How does a small helical protein grip a surface that is partly oily and partly charged? That is the problem posed by an Hpt domain-containing protein from Shewanella, where methionines and isoleucines lie among acids, lysines and a histidine. Covering nonpolar groups releases water favorably, but covering polar ones is costly unless the binder offers them new partners.

The target sequence: MEHYQQFLDTLDNDTDMVDIILNMYKEEHGEDIIKIKSSYADKNLDELFHVSHSLKGVISNFFEQEICDLLENIETSSKSGEVPPSEVIDTVCHKIEGLNQQIDKILMS

The starting minibinder, 79 residues long: SYKGMPKKELLAALEEKEAKLRGVVLELDKASQELSRLQFEKAGEGKIDAAENAVQALIHYGLAYMKLIKIIEREIEKA

Computed backbone of the complex, before any changes:
């Protein structure tokens, strides 16, 4: 998380709250990369919209604005009936993978 | 971590987290009213989306505080 201190500040530096919230994220969104890739492969725009919309809400709470902007692009394209560009899909999945790895490091520390 | 913490400190932590949860519930009520207002006035999609995100964040924080309170309560029972 590039903005971990900002996230921690909003929780009054309560690391037990951080652990709970990050584990909730893993439970609810741990498979989102797979859902995004499979929905894109199937051209399932309804699923792409729903996953992107849901994930954008949670990622915004982590102050990860670059990921949010990519998810909004996917969300907007899918809602209008257009398949998002493959480079947007690849980029957002790569960045979410990096975020998830950093979250795992935080939970292990 | 609350494991092994003295009972007096656990009770203080419980009181603090319960106050935080009450604060979240109050803010959730305000955020829900604001979302309803924006929807009734047919505000722009961006404003409605931001208000929905605020409501969702407060729900998640409330759920997290409820989980933390249960953890503290269980440690108090052991103390």
């Amino acid at each position: 998380m590039e903005h971990y201190q900002q996230f921690l500040d909003t929780l009054d530096n309560d690391t037990d709250m951080v652990d709970i919230i990050l584990n909730m994220y893993k439970e609810e969104h741990g498979e989102d990369i797979i859902k995004i890739k499979s929905s894109y492969a199937d051209k399932n725009l309804d699923e792409l919209f729903h996953v992107s919309h849901s994930l954008k809400g949670v990622i915004s709470n982590f102050f990860e604005q670059e990921i949010c902007d990519l998810l909004e692009n996917i969300e907007t394209s899918s809602k209008s009936g257009e398949v998002p560009p493959s480079e947007v899909i690849d980029t957002v999945c790569h960045k979410i993978e990096g975020l998830n790895q950093q979250i795992d490091k935080i939970l292990m520390s | 971590s609350y494991k092994g913490m003295p009972k007096k400190e656990l009770l203080a932590a419980l009181e603090e987290k319960e106050a935080k949860l009450r604060g979240v519930v109050l803010e959730l009520d305000k955020a829900s009213q604001e979302l309803s207002r924006l929807q009734f006035e047919k505000a722009g999609e961006g404003k409605i989306d931001a208000a929905e995100n605020a409501v969702q964040a407060l729900i998640h924080y409330g759920l997290a505080y409820m989980k933390l309170i249960k953890i503290i309560e269980r440690e108090i029972e052991k103390a």

Every structure and outcome here is a computed prediction, plausible but not verified by measurement. Each mutant is made from the current lead, the best design so far, and all changes are to the binder.

Q: We begin with H60->A, in the binder's second helix, where the histidine rests against target M24. Might this mutant be expected to bind more poorly?

A: No; it is predicted to bind better and becomes the current lead. Alanine only grazes M24, so the benefit probably comes from removing a polar ring from beside a nonpolar patch.

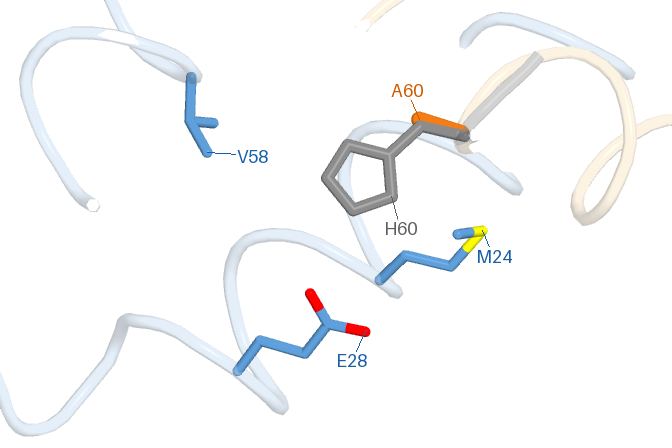
H60->A near target M24, E28 and V58, with the old side chain gray, the new one orange and target residues blue. The close-ups each come from a single predicted structure, whose polar contacts are dashed; a bond that most other predictions lack is treated as absent in the text.

Q: Quick check on N53->E, which replaces a second-helix asparagine that brushes target G57: gain, loss, or wash?

A: A predicted loss, so we keep asparagine. The glutamate skims target K56 and S60 without making a salt bridge, and in this setting its charge may go uncompensated.

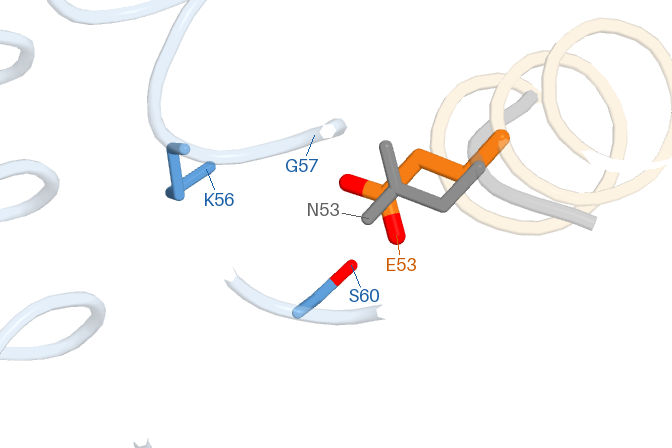
N53->E beside target K56, G57 and S60.

Q: Binder D49, also in the second helix, forms a salt bridge with target K56 but lies near the like charge of target E75. Is D49->I an upgrade?

A: No, a computed downgrade, and it is set aside. Isoleucine hardly reaches K56, apparently giving up an ion pair without finding any packing in return here.

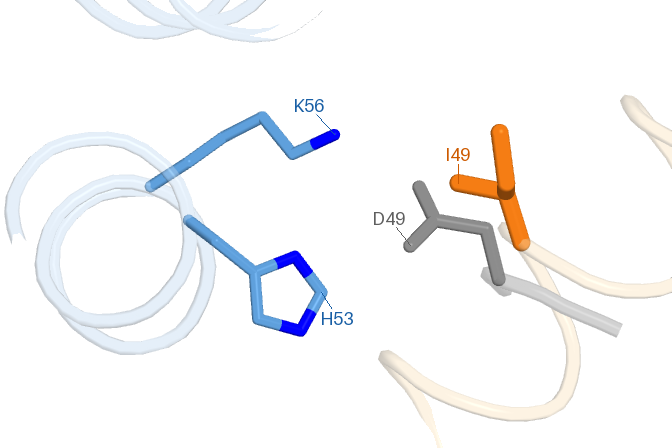
D49->I beside target H53 and K56.

Q: Take E45->D + A50->K + Y61->E + E77->A, all in the second helix. E45 pairs with target K79, Y61 lies against target L11 and I21, and the others have no lasting contact. Does this disrupt association?

A: Yes, severely in the model, so the current lead stands. D45 loses the salt bridge, E61 merely brushes target L11 and M17, and K50 and A77 find no partner. Binder L63 settles onto target M24, but putting an acid among nonpolar residues at position 61 probably costs far more.

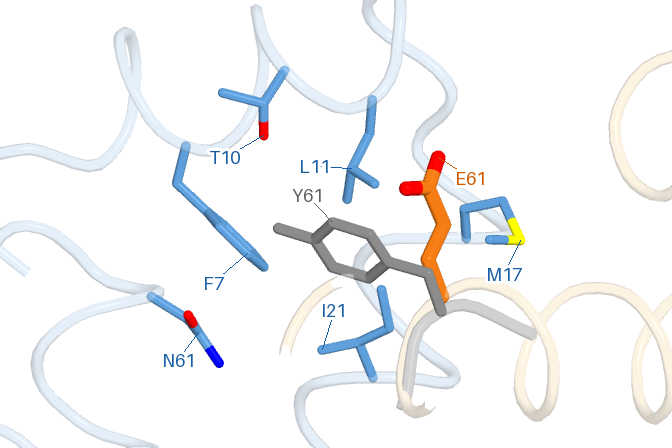
Y61->E among target residues including L11, M17 and I21.

Q: Along the same helix, consider D49->I + E52->D + A60->F + L63->K. D49 bridges to target K56, E52 grazes target H53, and A60 and L63 graze target M24. Should we expect poorer binding?

A: No; better binding is expected, and all four changes enter the current lead. F60 nestles among target I21, M24, Y25, E28 and V58, while K63 lies along M24 and pairs with E28. D52 hydrogen-bonds to target H53, and I49, unhelpful alone, now meets target F49 and H53. Binder Y2 and N53 gain hydrogen bonds too. Filling the nonpolar patch with a phenyl ring is an attractive explanation, though the credit cannot be divided.

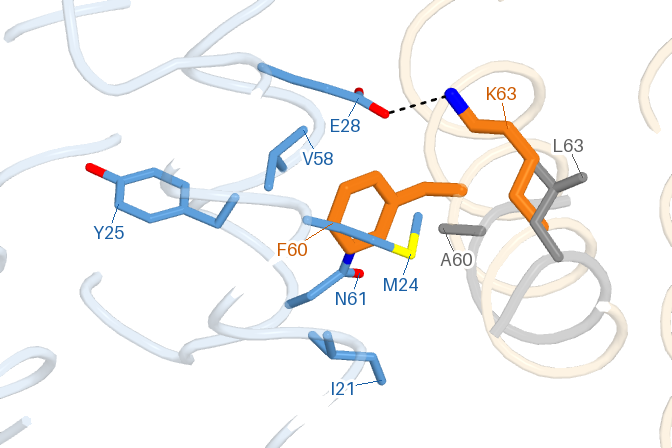
A60->F + L63->K with target I21, M24, Y25, E28 and V58.

Q: Binder Y61 now touches target L11, I21 and N61. What is your call on Y61->M: gain, loss, or wash?

A: A predicted gain, and we carry it forward. Methionine keeps target I21 and N61, and the backbone of binder A57 gains a hydrogen bond to that N61. Binder N53 shifts from target G57 toward H53 and K56, while binder I49 leaves target H53. A flexible nonpolar chain may let the helix seat more comfortably.

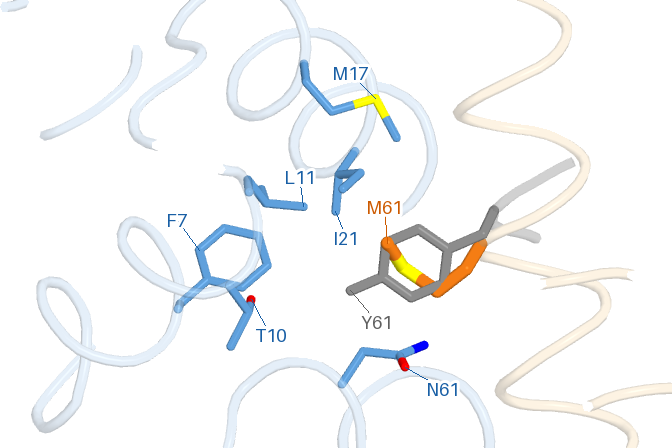
Y61->M with target L11, M17, I21 and N61.

Q: Binder K70, further along the second helix, has no regular partner on the target. Is K70->A an upgrade?

A: No, more of a sidegrade in the prediction, so lysine stays. Alanine makes no lasting contact either, which presumably explains the indifference.

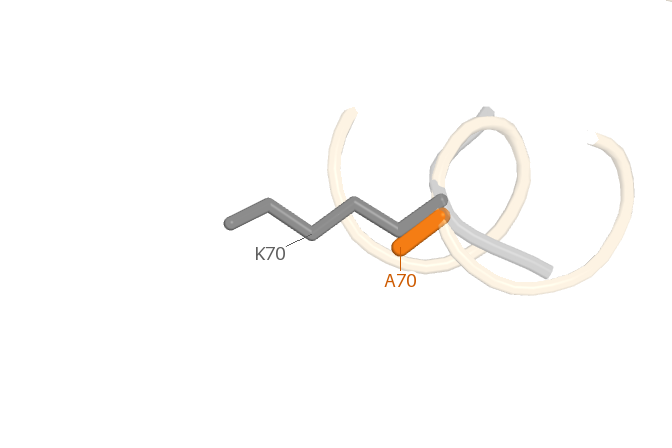
K70->A, with no target residue near enough to draw.

Q: Binder G44 sits in a loop just before the second helix, without steady contact with the target. Does G44->P disrupt association?

A: No, modelled association is essentially unaffected, and we keep glycine. Proline also stays off the target, and the loop seems to tolerate its stiffer backbone.

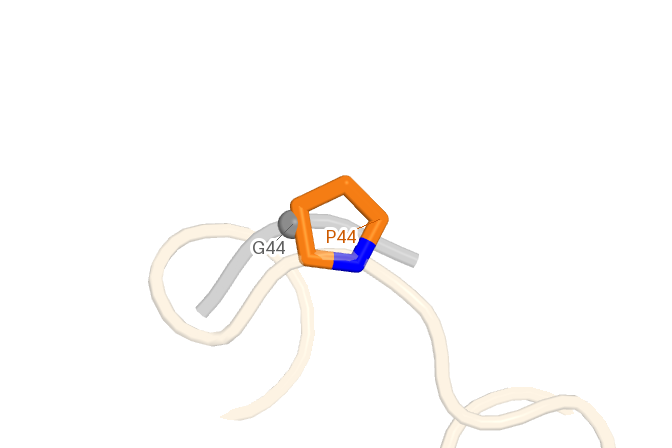
G44->P, with no target residue within drawing distance.

Q: Now try K20->Q + I49->E + F60->A + M61->K. K20, in the first helix, pairs with target D12. I49 touches target F49, F60 covers target I21, M24, Y25 and V58, and M61 meets target I21 and N61. Might binding suffer?

A: Yes, much poorer binding is expected, and the mutant is dropped. E49 bridges to target K56, though near target E75, while Q20 and A60 scarcely reach their old partners. K61 turns to target L11 and the backbone of target T10. Losing the nonpolar center probably outweighs the new polar contacts.

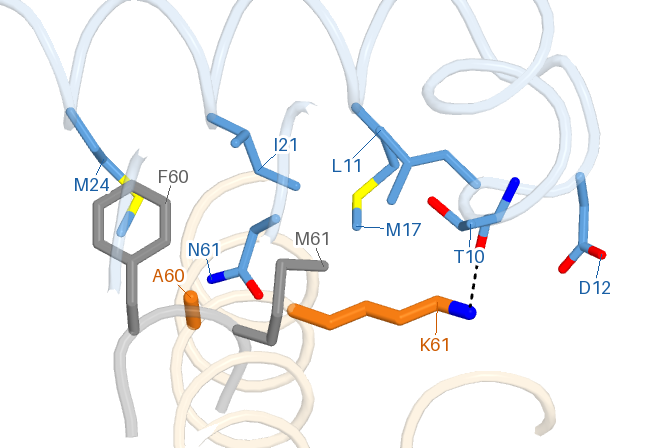
M61->K + F60->A with target T10, L11, I21, M24 and N61.

Q: In K3->S + E45->D + D52->Y + F60->A, the loop residue K3 has no steady partner, E45 leans on target K79, D52 hydrogen-bonds to target H53, and F60 fills the nonpolar patch. Gain, loss, or wash?

A: A large predicted loss, leaving the current lead in place. The model cannot place this binder reliably, so there are no new contacts to interpret. Removing both the phenyl ring and the aspartate's hydrogen bond is a plausible cause.

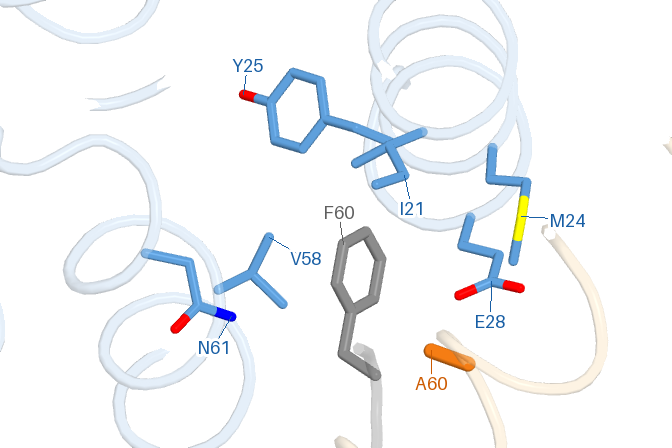
F60->A with target I21, M24, Y25 and V58.

Q: Binder K63 lies across target M24 and pairs with target E28. Is K63->R an upgrade?

A: No, a computed sidegrade, and lysine remains. Arginine makes the same contacts, although binder F60 loses touch with target Y25. Either long, positively charged side chain appears to serve.

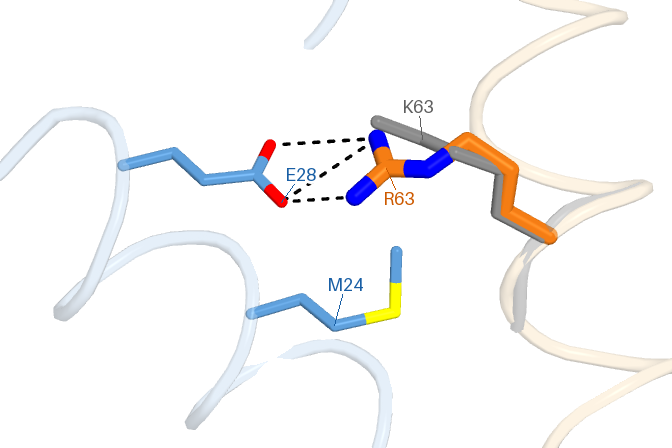
K63->R beside target M24 and E28.

Q: Consider E45->D + N53->E + Q56->I + I59->R in the second helix. E45 rests on target K79, N53 hydrogen-bonds to target H53 and K56, Q56 grazes target G57, and I59 has no steady partner. Is association disrupted?

A: No, it is predicted to be promoted, and this becomes the current lead. I56 lies against target H53 and G57, D45 still meets target K79, and R59 stays unengaged. E53, unfavorable alone in an earlier design, now forms a salt bridge with target K56 despite nearby target E75. Glycine leaves a helix surface open, and isoleucine may cover it well, but this mutant does not isolate that effect.

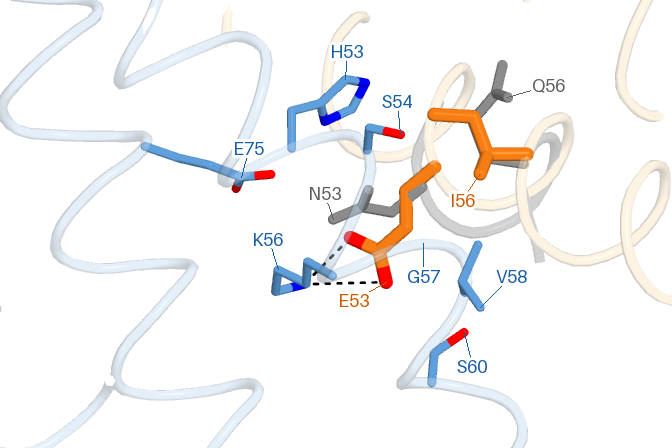
N53->E + Q56->I with target H53, K56, G57 and E75.

Q: Suppose we make I56->N alone, replacing the binder side chain that covers target H53 and G57. Would you expect poorer binding?

A: Yes, poorer binding is expected, so isoleucine stays. Asparagine only skims target H53, and binder A57 loses its backbone hydrogen bond to target N61. This is more direct evidence that nonpolar bulk is useful here.

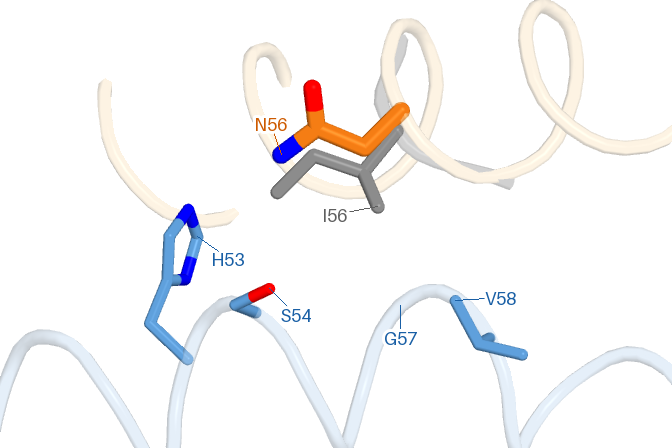
I56->N beside target H53, S54, G57 and V58.

Q: Next is K17->I + I56->D + A57->R + F60->L. K17, in the first helix, pairs with target D14, and the backbone of A57 bonds to target N61. I56 covers target H53 and G57, and F60 occupies the nonpolar patch. Gain, loss, or wash?

A: A heavy loss in the model, and nothing is kept. R57 hydrogen-bonds to target S60 and N61, but I17 has no partner, D56 barely reaches target H53, and L60 retains only target M24. Leucine seems too small for the patch, though the lost salt bridge and the acid at 56 may matter as much.

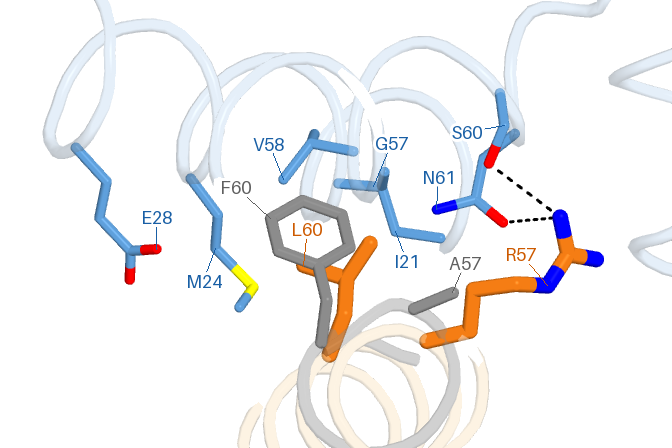
F60->L + A57->R with target I21, M24, V58, S60 and N61.

Q: Binder E53 pairs with target K56, A57 bonds to target N61, F60 spans the patch, and Y65, further up the helix, touches target M17. Is E53->L + A57->G + F60->Q + Y65->L an upgrade?

A: No, a steep predicted downgrade, and it is discarded. L53 meets target K56 and G57 without an ion pair, the new glycine loses the hydrogen bond, and L65 keeps target M17. Q60 touches target M24 and V58 and bonds to target E28, but abandons I21 and Y25. Binder M61 and A64 lose packing too, suggesting that a polar center and a helix-loosening glycine unsettle their neighbors.

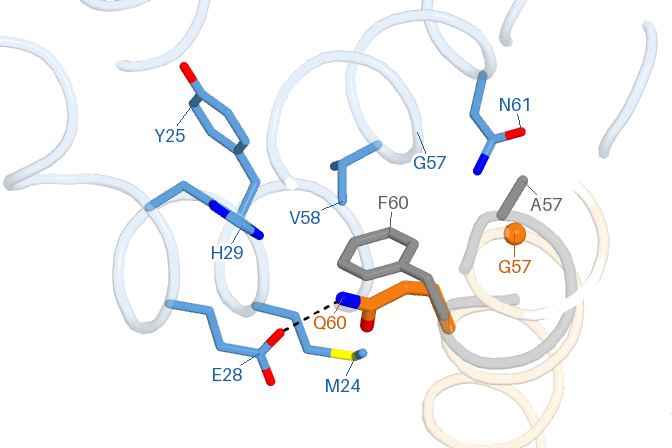
F60->Q + A57->G with target M24, Y25, E28, V58 and N61.

Q: Take E16->N + I56->R + Y65->V + K67->M. E16, in the first helix, sits near the like charge of target D12. In the second, I56 covers target H53 and G57, Y65 meets target M17, and K67 lies on target I20 and M24. Does this disrupt association?

A: Yes, the predicted disruption is large, so the current lead holds. N16 removes the charge conflict, and V65 and M67 keep their partners. R56 touches target H53 but not G57, and binder A64 loses target M17. Arginine may fit poorly where isoleucine sat, but these modest shifts do not explain so large a drop.

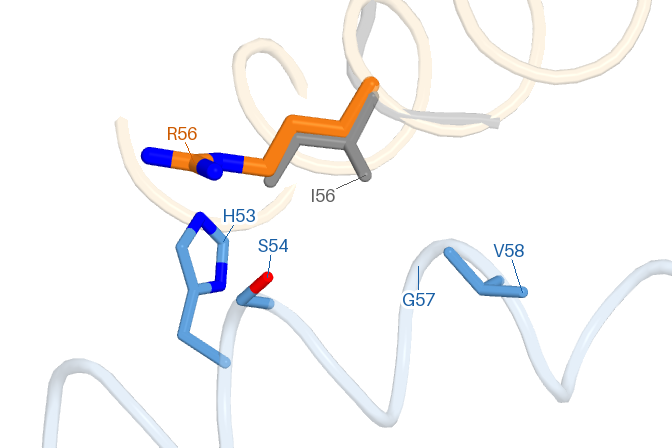
I56->R beside target H53, S54, G57 and V58.

Q: In S1->R + K20->R + E53->R + Y65->L, the terminal S1 grazes target D16, K20 pairs with target D12, E53 pairs with target K56, and Y65 rests on target M17. Might this mutant bind more poorly?

A: Yes, far poorer binding is expected, and we pass it over. R1, R20 and L65 preserve the old contacts, and R20 adds a bond to the backbone of target T10. R53 pairs with target E75 but presses against the positive target K56. That repulsion or the missing tyrosine ring could contribute, though the contacts give no clear cause.

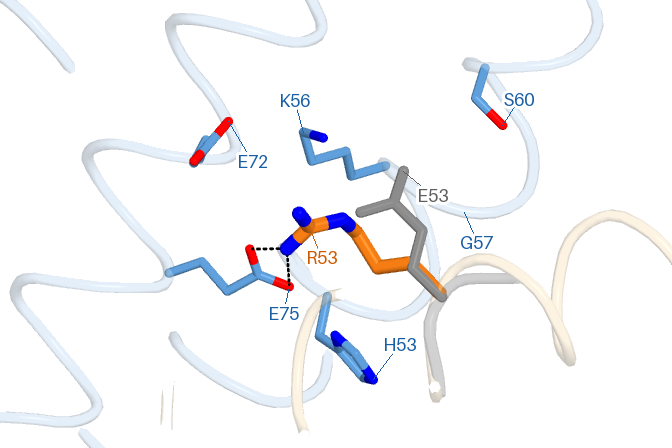
E53->R with target H53, K56, G57 and E75.

Q: What about K17->D + E53->D + L68->E + I71->L? K17 and E53 bridge to target D14 and K56 respectively. Late in the second helix, L68 covers target D16, M17 and I20, and I71 touches target I20. Gain, loss, or wash?

A: A large computed loss, and the current lead is unchanged. The binder adopts a different pose, in which none of the new residues holds a contact. Acids placed opposite target D14 and D16 would plausibly drive it from its former seat.

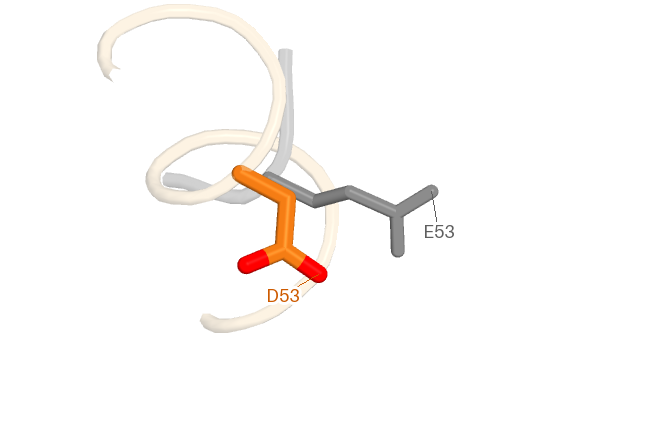
E53->D, with the old binder laid onto the new pose and no target residue near enough to draw.

The best design overall is therefore the one produced by E45->D + N53->E + Q56->I + I59->R, which also inherits I49, D52, F60, M61 and K63. It is predicted to bind far better than the start, and its interface is modelled with confidence.

Its sequence: SYKGMPKKELLAALEEKEAKLRGVVLELDKASQELSRLQFEKAGDGKIIAADEAVIALRFMGKAYMKLIKIIEREIEKA

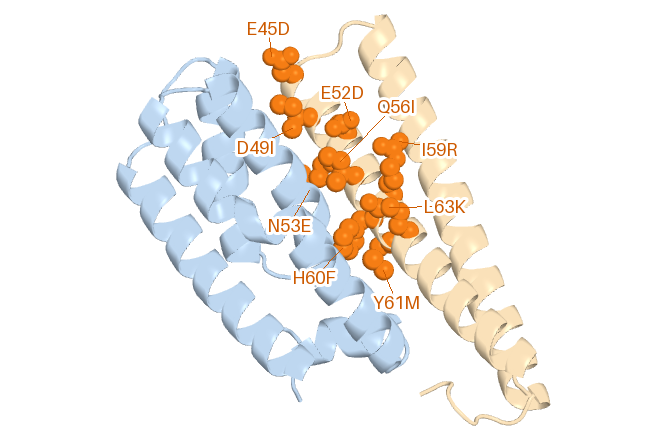
The whole final complex, with the target pale blue, the binder pale orange and side chains that differ from the start as orange spheres.

So what does this target want? The predictions favor a helix with a nonpolar center: phenylalanine at binder position 60 over target I21, M24, Y25 and V58, methionine at 61, and isoleucine at 56 over target H53 and G57. Single changes support the latter two, while the case for phenylalanine rests on combined changes. Binder A64, Y65, K67, L68 and I71 extend the cover across target M17, I20 and M24, and A57 offers its backbone to target N61.

Around that center, the predictions favor complementary polar groups: lysines at binder 17 and 20 for target D14 and D12, lysine or arginine at 63 for target E28, and aspartate at 52 for target H53. Binder I49 and E53 appear to depend on their neighbors, since each was unfavorable when introduced alone. The predictions argue against polar side chains at 56 and 60, giving up the phenyl ring at 60, charges at 61, and acids facing the target's acidic edge.